Substitutions in a minibinder against lysophospholipase L1

The surface that the binder covered on lysophospholipase L1, an enzyme from Oscillospiraceae, was assembled from strands, loops and short stretches of helix. It combined aromatic and aliphatic side chains with several lysines and arginines. The binder was a helical protein of 73 residues, and each variant was compared with the parent sequence, meaning the best design up to that point. All structures and changes in binding described here came from computation, not from experiment.

The target sequence was: MKRLTQIQVLGDSVLKGVQVDPATNRYITKNEIDIPALEREFGLVVRNQSHFGATCVKGARLLDRLLSRAEPCDAVVMDFGGNDCDYTWPEIAADPAGTHQPHVPPTEFKERYRTMIRKIQERDMVPVLVTLPPLEPQRFFDWWCKDLDQPAVRRWLGGISNIYAHQEHYSRIVEQVAREEGAALVDVRGTFLNHGHLETLICADGTHPNSAGQELITQAFREFGLRWEKALRQQTA

The starting binder sequence was: DEDNVAFLRDFNYDELIDAGIFLASQFKARYQAIAGNTTDLDEKLEKGEEYFGQFSYDELVAMAAEVMSRYFR

Folding the sequences together gives this model.
Amino acid sequence: MKRLTQIQVLGDSVLKGVQVDPATNRYITKNEIDIPALEREFGLVVRNQSHFGATCVKGARLLDRLLSRAEPCDAVVMDFGGNDCDYTWPEIAADPAGTHQPHVPPTEFKERYRTMIRKIQERDMVPVLVTLPPLEPQRFFDWWCKDLDQPAVRRWLGGISNIYAHQEHYSRIVEQVAREEGAALVDVRGTFLNHGHLETLICADGTHPNSAGQELITQAFREFGLRWEKALRQQTA
Amino acid sequence: DEDNVAFLRDFNYDELIDAGIFLASQFKARYQAIAGNTTDLDEKLEKGEEYFGQFSYDELVAMAAEVMSRYFR
């Protein structure tokens, strides 16, 4: 393992710092993930290329663009899954008896992550995967299905809790592929679950972490950084 | 509305294309009303970046902001 200094982040709206303003119910970019503090503590230079709505398909294109450049990079942080596991809810509402696929089905999601990890490792860089912050499933349903035939969507879902369970499945895939391919992992989901009272960490859209949730994301990355430095010292001692 | 525009102007062009595809897929009826409802939106969504990449930065912002404005009244 090696010292990490030059960091590229390929993520979605979670690491972009998108929130819902509780006063207006409108989206804002209010990134309170304290990247500058992490940069100071660990001696990092972080370039954050997180995109609202990005899936791992977009992530793969961003990675290819990154790898085509001869810029210094020690690690690539990848935060995908939230949009990959999502559905096009109007289609479900219009055909609740039908079959519907998430935007990137689980097998494809895992295989694309495996490919990205291997491309990073081939360049002697460290792939760092991020688990998914939990959803608040009732808020999620109320927000994203507001203008839809909600009884029809509920019939397809079988239960609101399946919104949470389905997204959890993708977070477990991230953990699994990181373990299988020897990638590093920042366990954001675990940090949220350890805190408890998830309703206090998630915006009104049931999707995006609020300011308190973003503090926990900072904490998860800080704990990872401390573990990495400890392992590096033990390797070289 | 100006708050939605401010949010979207934090996005780069590539990001606005992704946002446009997302909003069109989740809010089809509102998007079609804005786009003149003369196009097959399902075909446009299948084309994805090929279709949405034909719009300028300002056009993508305006279309996305209008969809968001009608959703968050």

D14->E with F55->Y rendered the binder neither more nor less potent in the prediction. In the binder's second helix, D14 lay against target H51 and formed a salt bridge with K58. The longer glutamate kept these contacts, packed on K58 and also reached R65. Binder position 55, in a loop, had no lasting contact with the target as either residue. The added charge pairing brought no net gain, and neither substitution was kept.

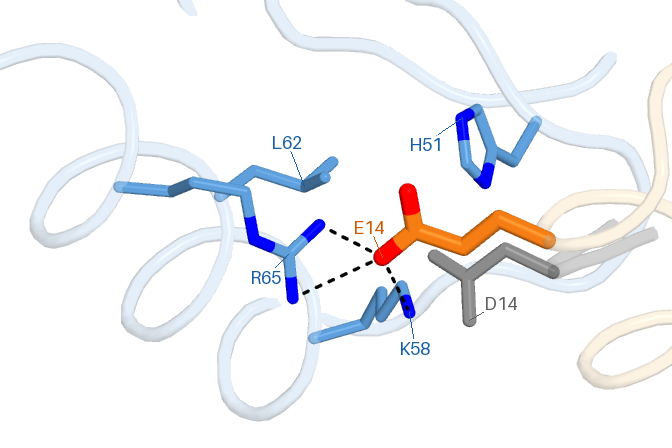
D14->E beside target H51, K58, L62 and R65, with the old side chain in gray, the new one in orange and target residues in blue. The close-ups each come from a single predicted structure, whose polar contacts are dashed; a bond that most other predictions lack is treated as absent in the text.

The variant combining F7->Y, N12->V and D14->E was predicted to bind much worse. In the parent, F7 of the first helix nestled among target V18, Y27, I28 and F52, whereas N12, in the following loop, only grazed H51. The variant could not be placed reliably on the target. A hydroxyl entering that hydrophobic cluster was a plausible cause, although this combination could not single it out.

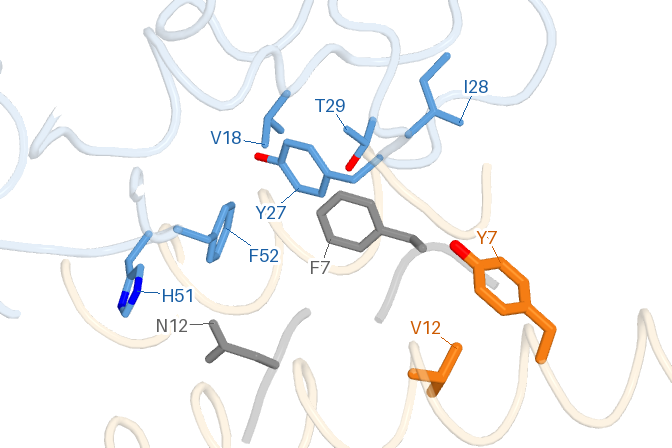
F7->Y and N12->V laid onto the parent's pose, near target V18, Y27, I28, H51 and F52.

The predicted effect of E15->R, Q26->L and E49->R together was, in a word, worse, and by a large margin. Binder E15 had formed a salt bridge with target K16, Q26 had hydrogen-bonded to the backbone of Y87 and W89, and E49 had paired with K58 and R61. No dependable binding mode emerged. The arginines would have faced like charges and leucine offered no side-chain hydrogen bond, so any of these might have contributed.

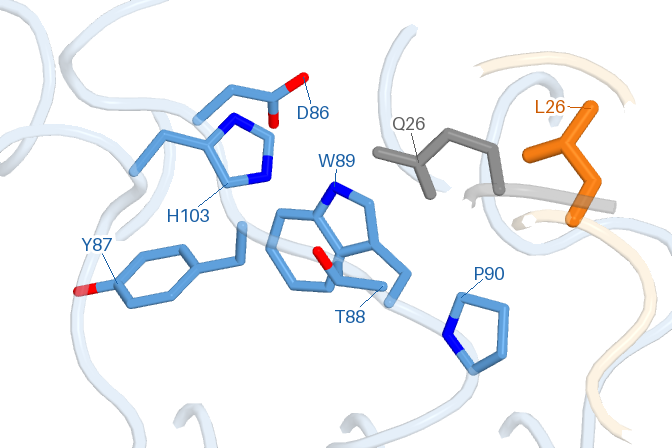
Q26->L laid onto the parent's pose, near target D86, Y87, T88 and W89.

The binder with F7->Y alone was a far weaker predicted hit than the parent sequence. Its position on the target was uncertain, so no new contacts could be assigned. Tyrosine differs from phenylalanine only by a hydroxyl, which suggested that the site formed by target V18, Y27, I28 and F52 lacked either room or a partner for that group. This substitution could by itself account for the decline of the earlier variant containing it.

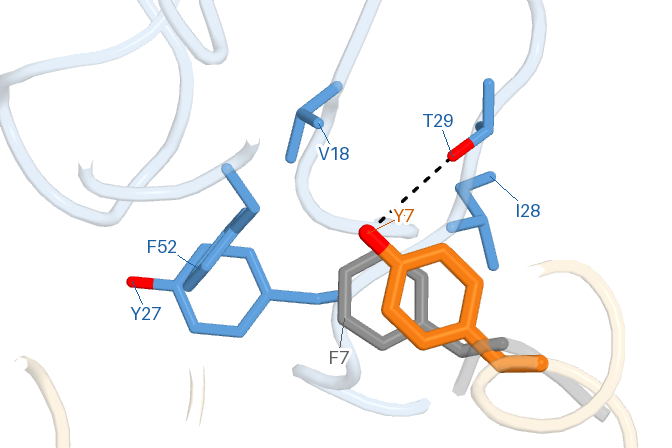
F7->Y among target V18, Y27, I28, T29 and F52.

With E15->F and M68->L applied, predicted binding was reduced. Besides pairing with target K16, binder E15 had rested on H51 and hydrogen-bonded to the backbone of F52, while M68, in the fifth helix, lay against Y27. The modelled complex was too uncertain to interpret. Phenylalanine could replace neither polar interaction, but the share due to the shorter, branched leucine remained unknown.

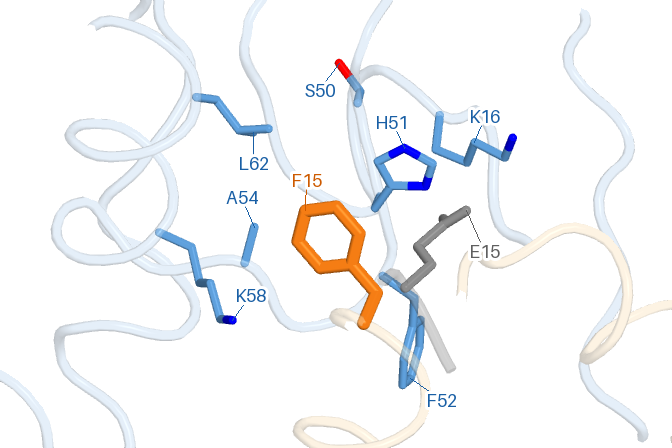
E15->F near target K16, H51, F52 and K58.

The binder with F11->Y was expected to bind far less avidly than the parent sequence. F11, in the loop after the binder's first helix, had packed against target K16 and F52, and the tyrosine version found no well-defined placement. As at position 7, a single hydroxyl made a large difference, probably because the ring occupied a close-fitting, nonpolar space.

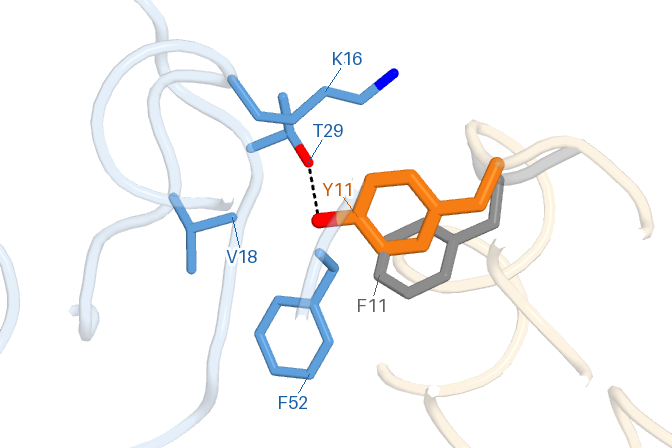
F11->Y beside target K16, V18, T29 and F52.

F11->L with D18->H rendered the binder much less potent in the prediction. Leucine preserved hydrophobicity but gave up the flat ring that had lain on target K16 and F52. Histidine removed the negative charge with which D18, in the second helix, had paired with target K58. Without a trustworthy model of the complex, these two possible costs could not be separated.

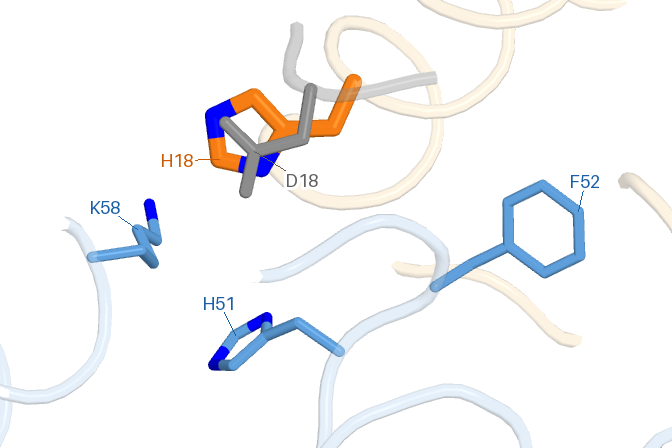
D18->H near target H51, F52 and K58.

The variant carrying D3->A, Y13->K and S25->R was predicted to bind better. Binder D3 had packed on target R26, which alanine only brushed. Position 13 stayed clear of the target, and position 25 skimmed T88 and P90 as either serine or arginine. Elsewhere, binder R73 came to rest on target R26, and Q26 lost its hydrogen bond to the W89 backbone. These small shifts did not explain the improvement, and all three substitutions passed into the new parent sequence.

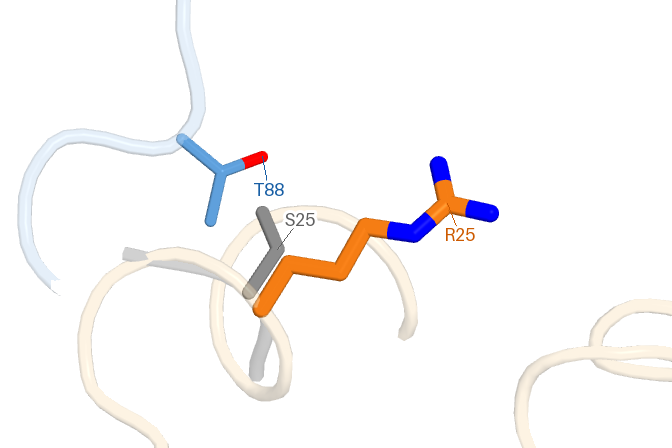
S25->R beside target T88.

Taken together, A3->L, D14->E and E49->R were neutral for predicted binding. Leucine packed on target T24 and R26, and the backbone of binder F72 gained a hydrogen bond to R26. E14 paired with target R65 but only packed on K58, whereas D14 in this parent formed salt bridges with both. R49 replaced an attraction to R61 with a nearby like charge. Gains and losses may have cancelled, and the parent was retained.

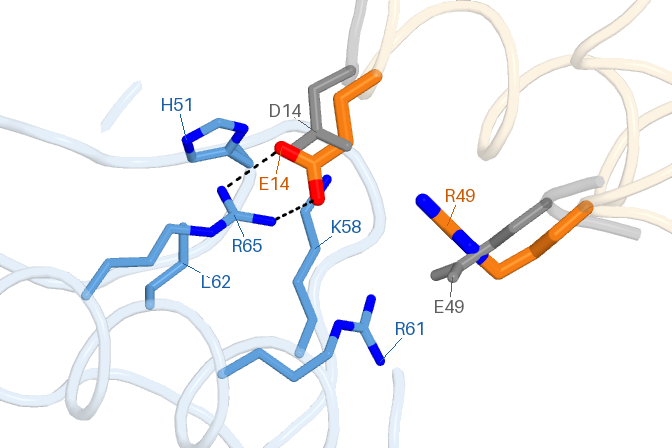
D14->E and E49->R near target H51, K58, R61 and R65.

The binder with D10->H, F11->T and Y71->H was a much weaker hit in the prediction. D10 had paired with target K16, and F11 had covered K16 and F52. Y71, in the fifth helix, had hydrogen-bonded to the backbone of target W143 and W144 and lain against K146 and D147. No convincing complex was obtained. Loss of the ring at position 11 fitted the earlier results, though the histidines could also have mattered.

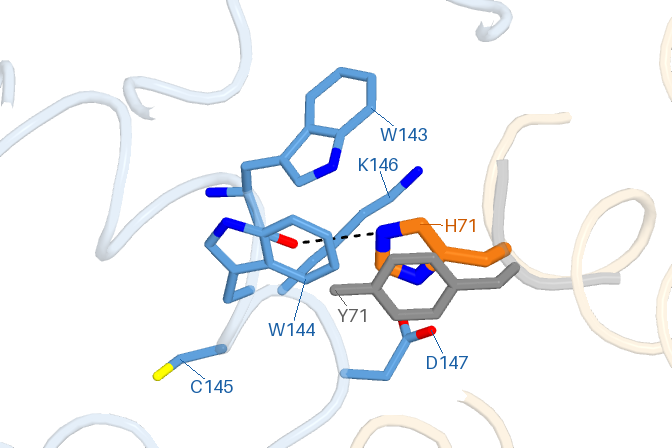
Y71->H near target W143, W144, K146 and D147.

With D14->Q, E15->Y and R30->V applied, binding was expected to fall sharply. Each substitution removed a charge that had formed a salt bridge: binder D14 with target K58 and R65, E15 with K16, and the loop residue R30 with D147. The variant's placement was unresolved. The combined loss of charge complementarity was a reasonable explanation, but no single position could be blamed.

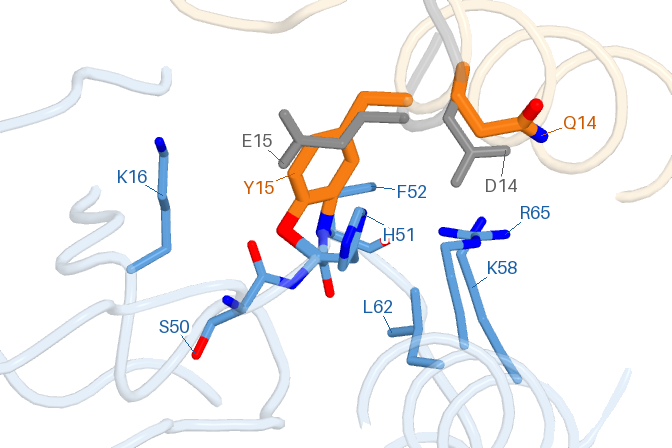
E15->Y and D14->Q near target K16, H51, F52, K58 and R65.

The binder with D14->L and R73->F was predicted to bind about as avidly as the parent sequence. Leucine gave up the salt bridges to target K58 and R65 and made only glancing contact with them. At the binder's C terminus, phenylalanine still packed on target R26 but lacked arginine's repelling charge. Binder A19 also gained contact with target F52 as F7 lost it. An acid at position 14 thus appeared dispensable, at least in this pairing, and the parent stood.

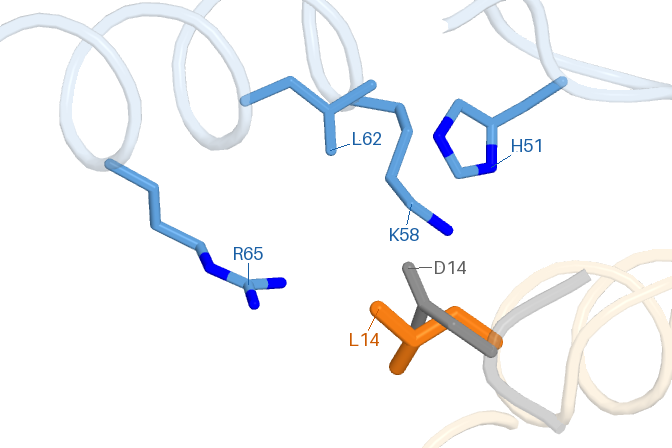
D14->L beside target H51, K58, L62 and R65.

F11->Y, D14->N and F72->L rendered the modelled binder far less potent. Asparagine neutralised position 14, and leucine shortened a side chain near the C terminus that had lain on target Y27 and W143. The variant settled into no reliable arrangement. Because F11->Y alone had caused a large decline, this result said little about its two companions.

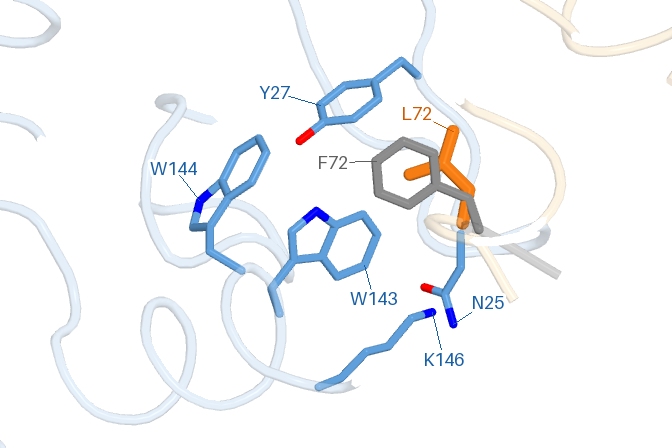
F72->L near target N25, Y27, W143 and W144.

The variant with F7->M, E15->L and R30->T was predicted to bind much worse. Flexible methionine replaced the ring seated among target V18, Y27, I28 and F52, while the other substitutions removed the charges that had paired with K16 and D147. The way it met the target could not be established. Every variant altering binder F7 or E15 had fared worse, although E15 was never changed alone.

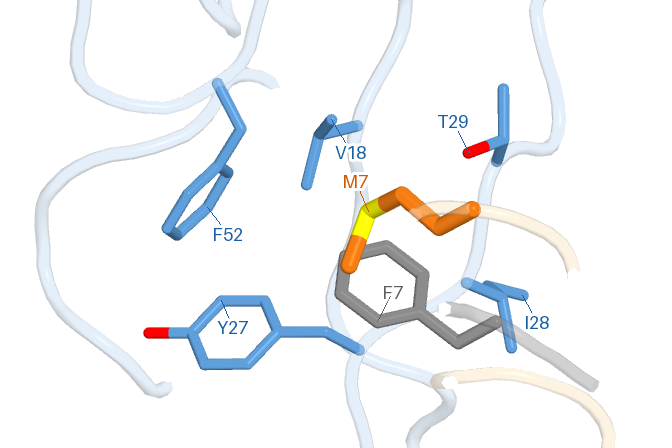
F7->M among target V18, Y27, I28, T29 and F52.

For D14->E alone, the prediction was, in a word, better. Glutamate kept the salt bridges to target K58 and R65 and packed on K58 instead of H51, while binder R73 no longer rested on target R26. Its extra methylene may have eased the reach to the basic residues, but the contacts showed no clear cause. Earlier combinations containing it had brought no gain, so the benefit seemed to depend on context. E14 entered the parent sequence.

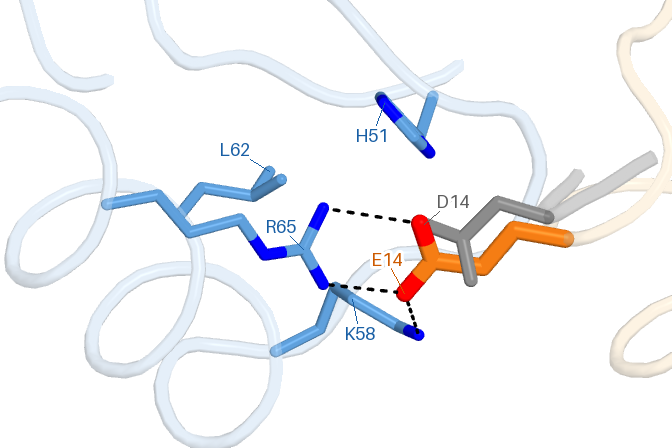
D14->E beside target H51, K58, L62 and R65.

The binder with L41->N and F72->L was a far stronger predicted hit than the parent sequence. L41, in the fourth helix, had made no persistent contact, whereas asparagine packed on target V57 and E108 and hydrogen-bonded to E108 and the backbone of H103. L72 kept contact with target Y27 but left W143. Binder D18 gained packing on K58, and F22 on F52 and G53. In exchange, D10 lost its salt bridge with K16, and E15 and Q26 lost hydrogen bonds to the backbone of F52 and W144, respectively. The new polar anchor was an attractive explanation, but neither substitution was tested alone, and both were carried forward.

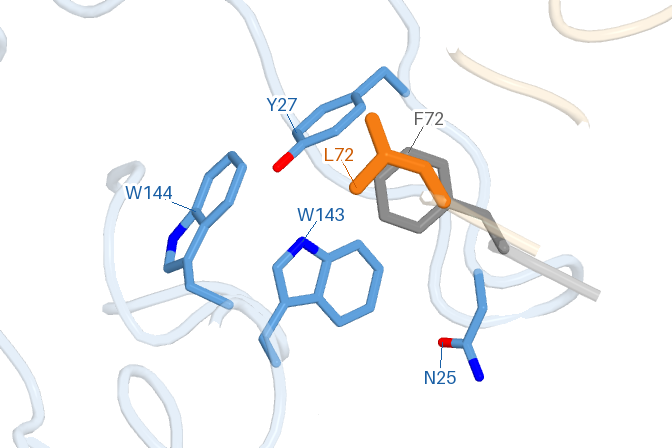
F72->L near target N25, Y27, W143 and W144.

With F11->A applied, predicted binding was greatly reduced. The methyl group no longer held the contacts that the ring had made with target K16 and F52. Farther away, binder R25 lost hydrogen bonds to T88 and H103 and F27 left W144, while Y71 gained contacts with W143 and K146. The ring therefore seemed to help seat the binder as a whole, and F11 was retained.

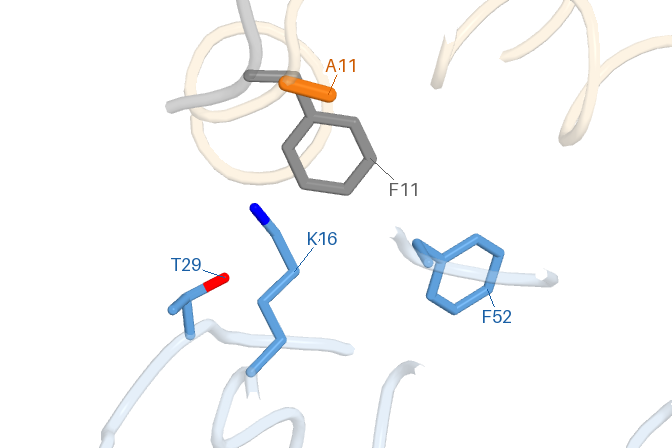
F11->A beside target K16, T29 and F52.

The best design overall carried D3->A, Y13->K, D14->E, S25->R, L41->N and F72->L. It was predicted to bind far better than the starting design, with a confidently modelled interface.

Its sequence was: DEANVAFLRDFNKEELIDAGIFLARQFKARYQAIAGNTTDNDEKLEKGEEYFGQFSYDELVAMAAEVMSRYLR

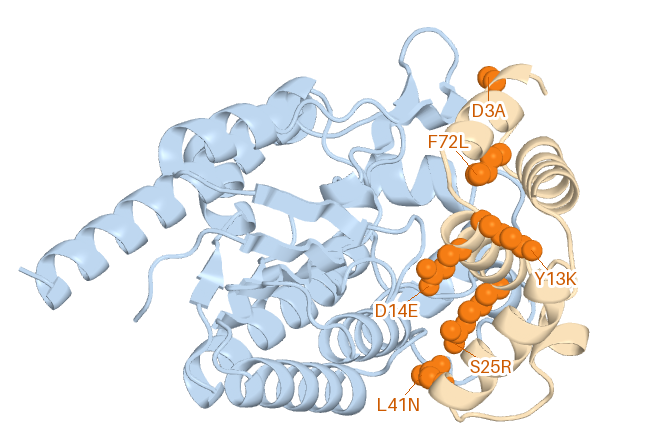
The final complex, with the target in pale blue, the binder in pale orange and side chains that differ from the start as orange spheres.

The predictions most clearly favored phenylalanine at binder positions 7 and 11, the first among target V18, Y27, I28 and F52 and the second against K16 and F52. Tyrosine at either position, or alanine at 11, was enough to cause a large predicted loss. Binder F22 and F27 extended the aromatic contact to target W144, although neither was varied, and leucine sufficed at position 72 against Y27.

Around this core, the predictions favored acidic side chains facing the target's basic residues: E15 at K16, D18 at K58, and E14 at K58 and R65. The evidence for E15 and D18 came only from combined substitutions, and positions 14 and 49 each tolerated loss of the acid in one combination. The best model also favored polar groups toward target H103 and E108, with R25 and N41 bonding to the H103 backbone and N41 to E108. On this computed evidence, a binder for this surface should keep those polar and acidic contacts and, above all, avoid hydroxylated or smaller replacements for F7 and F11.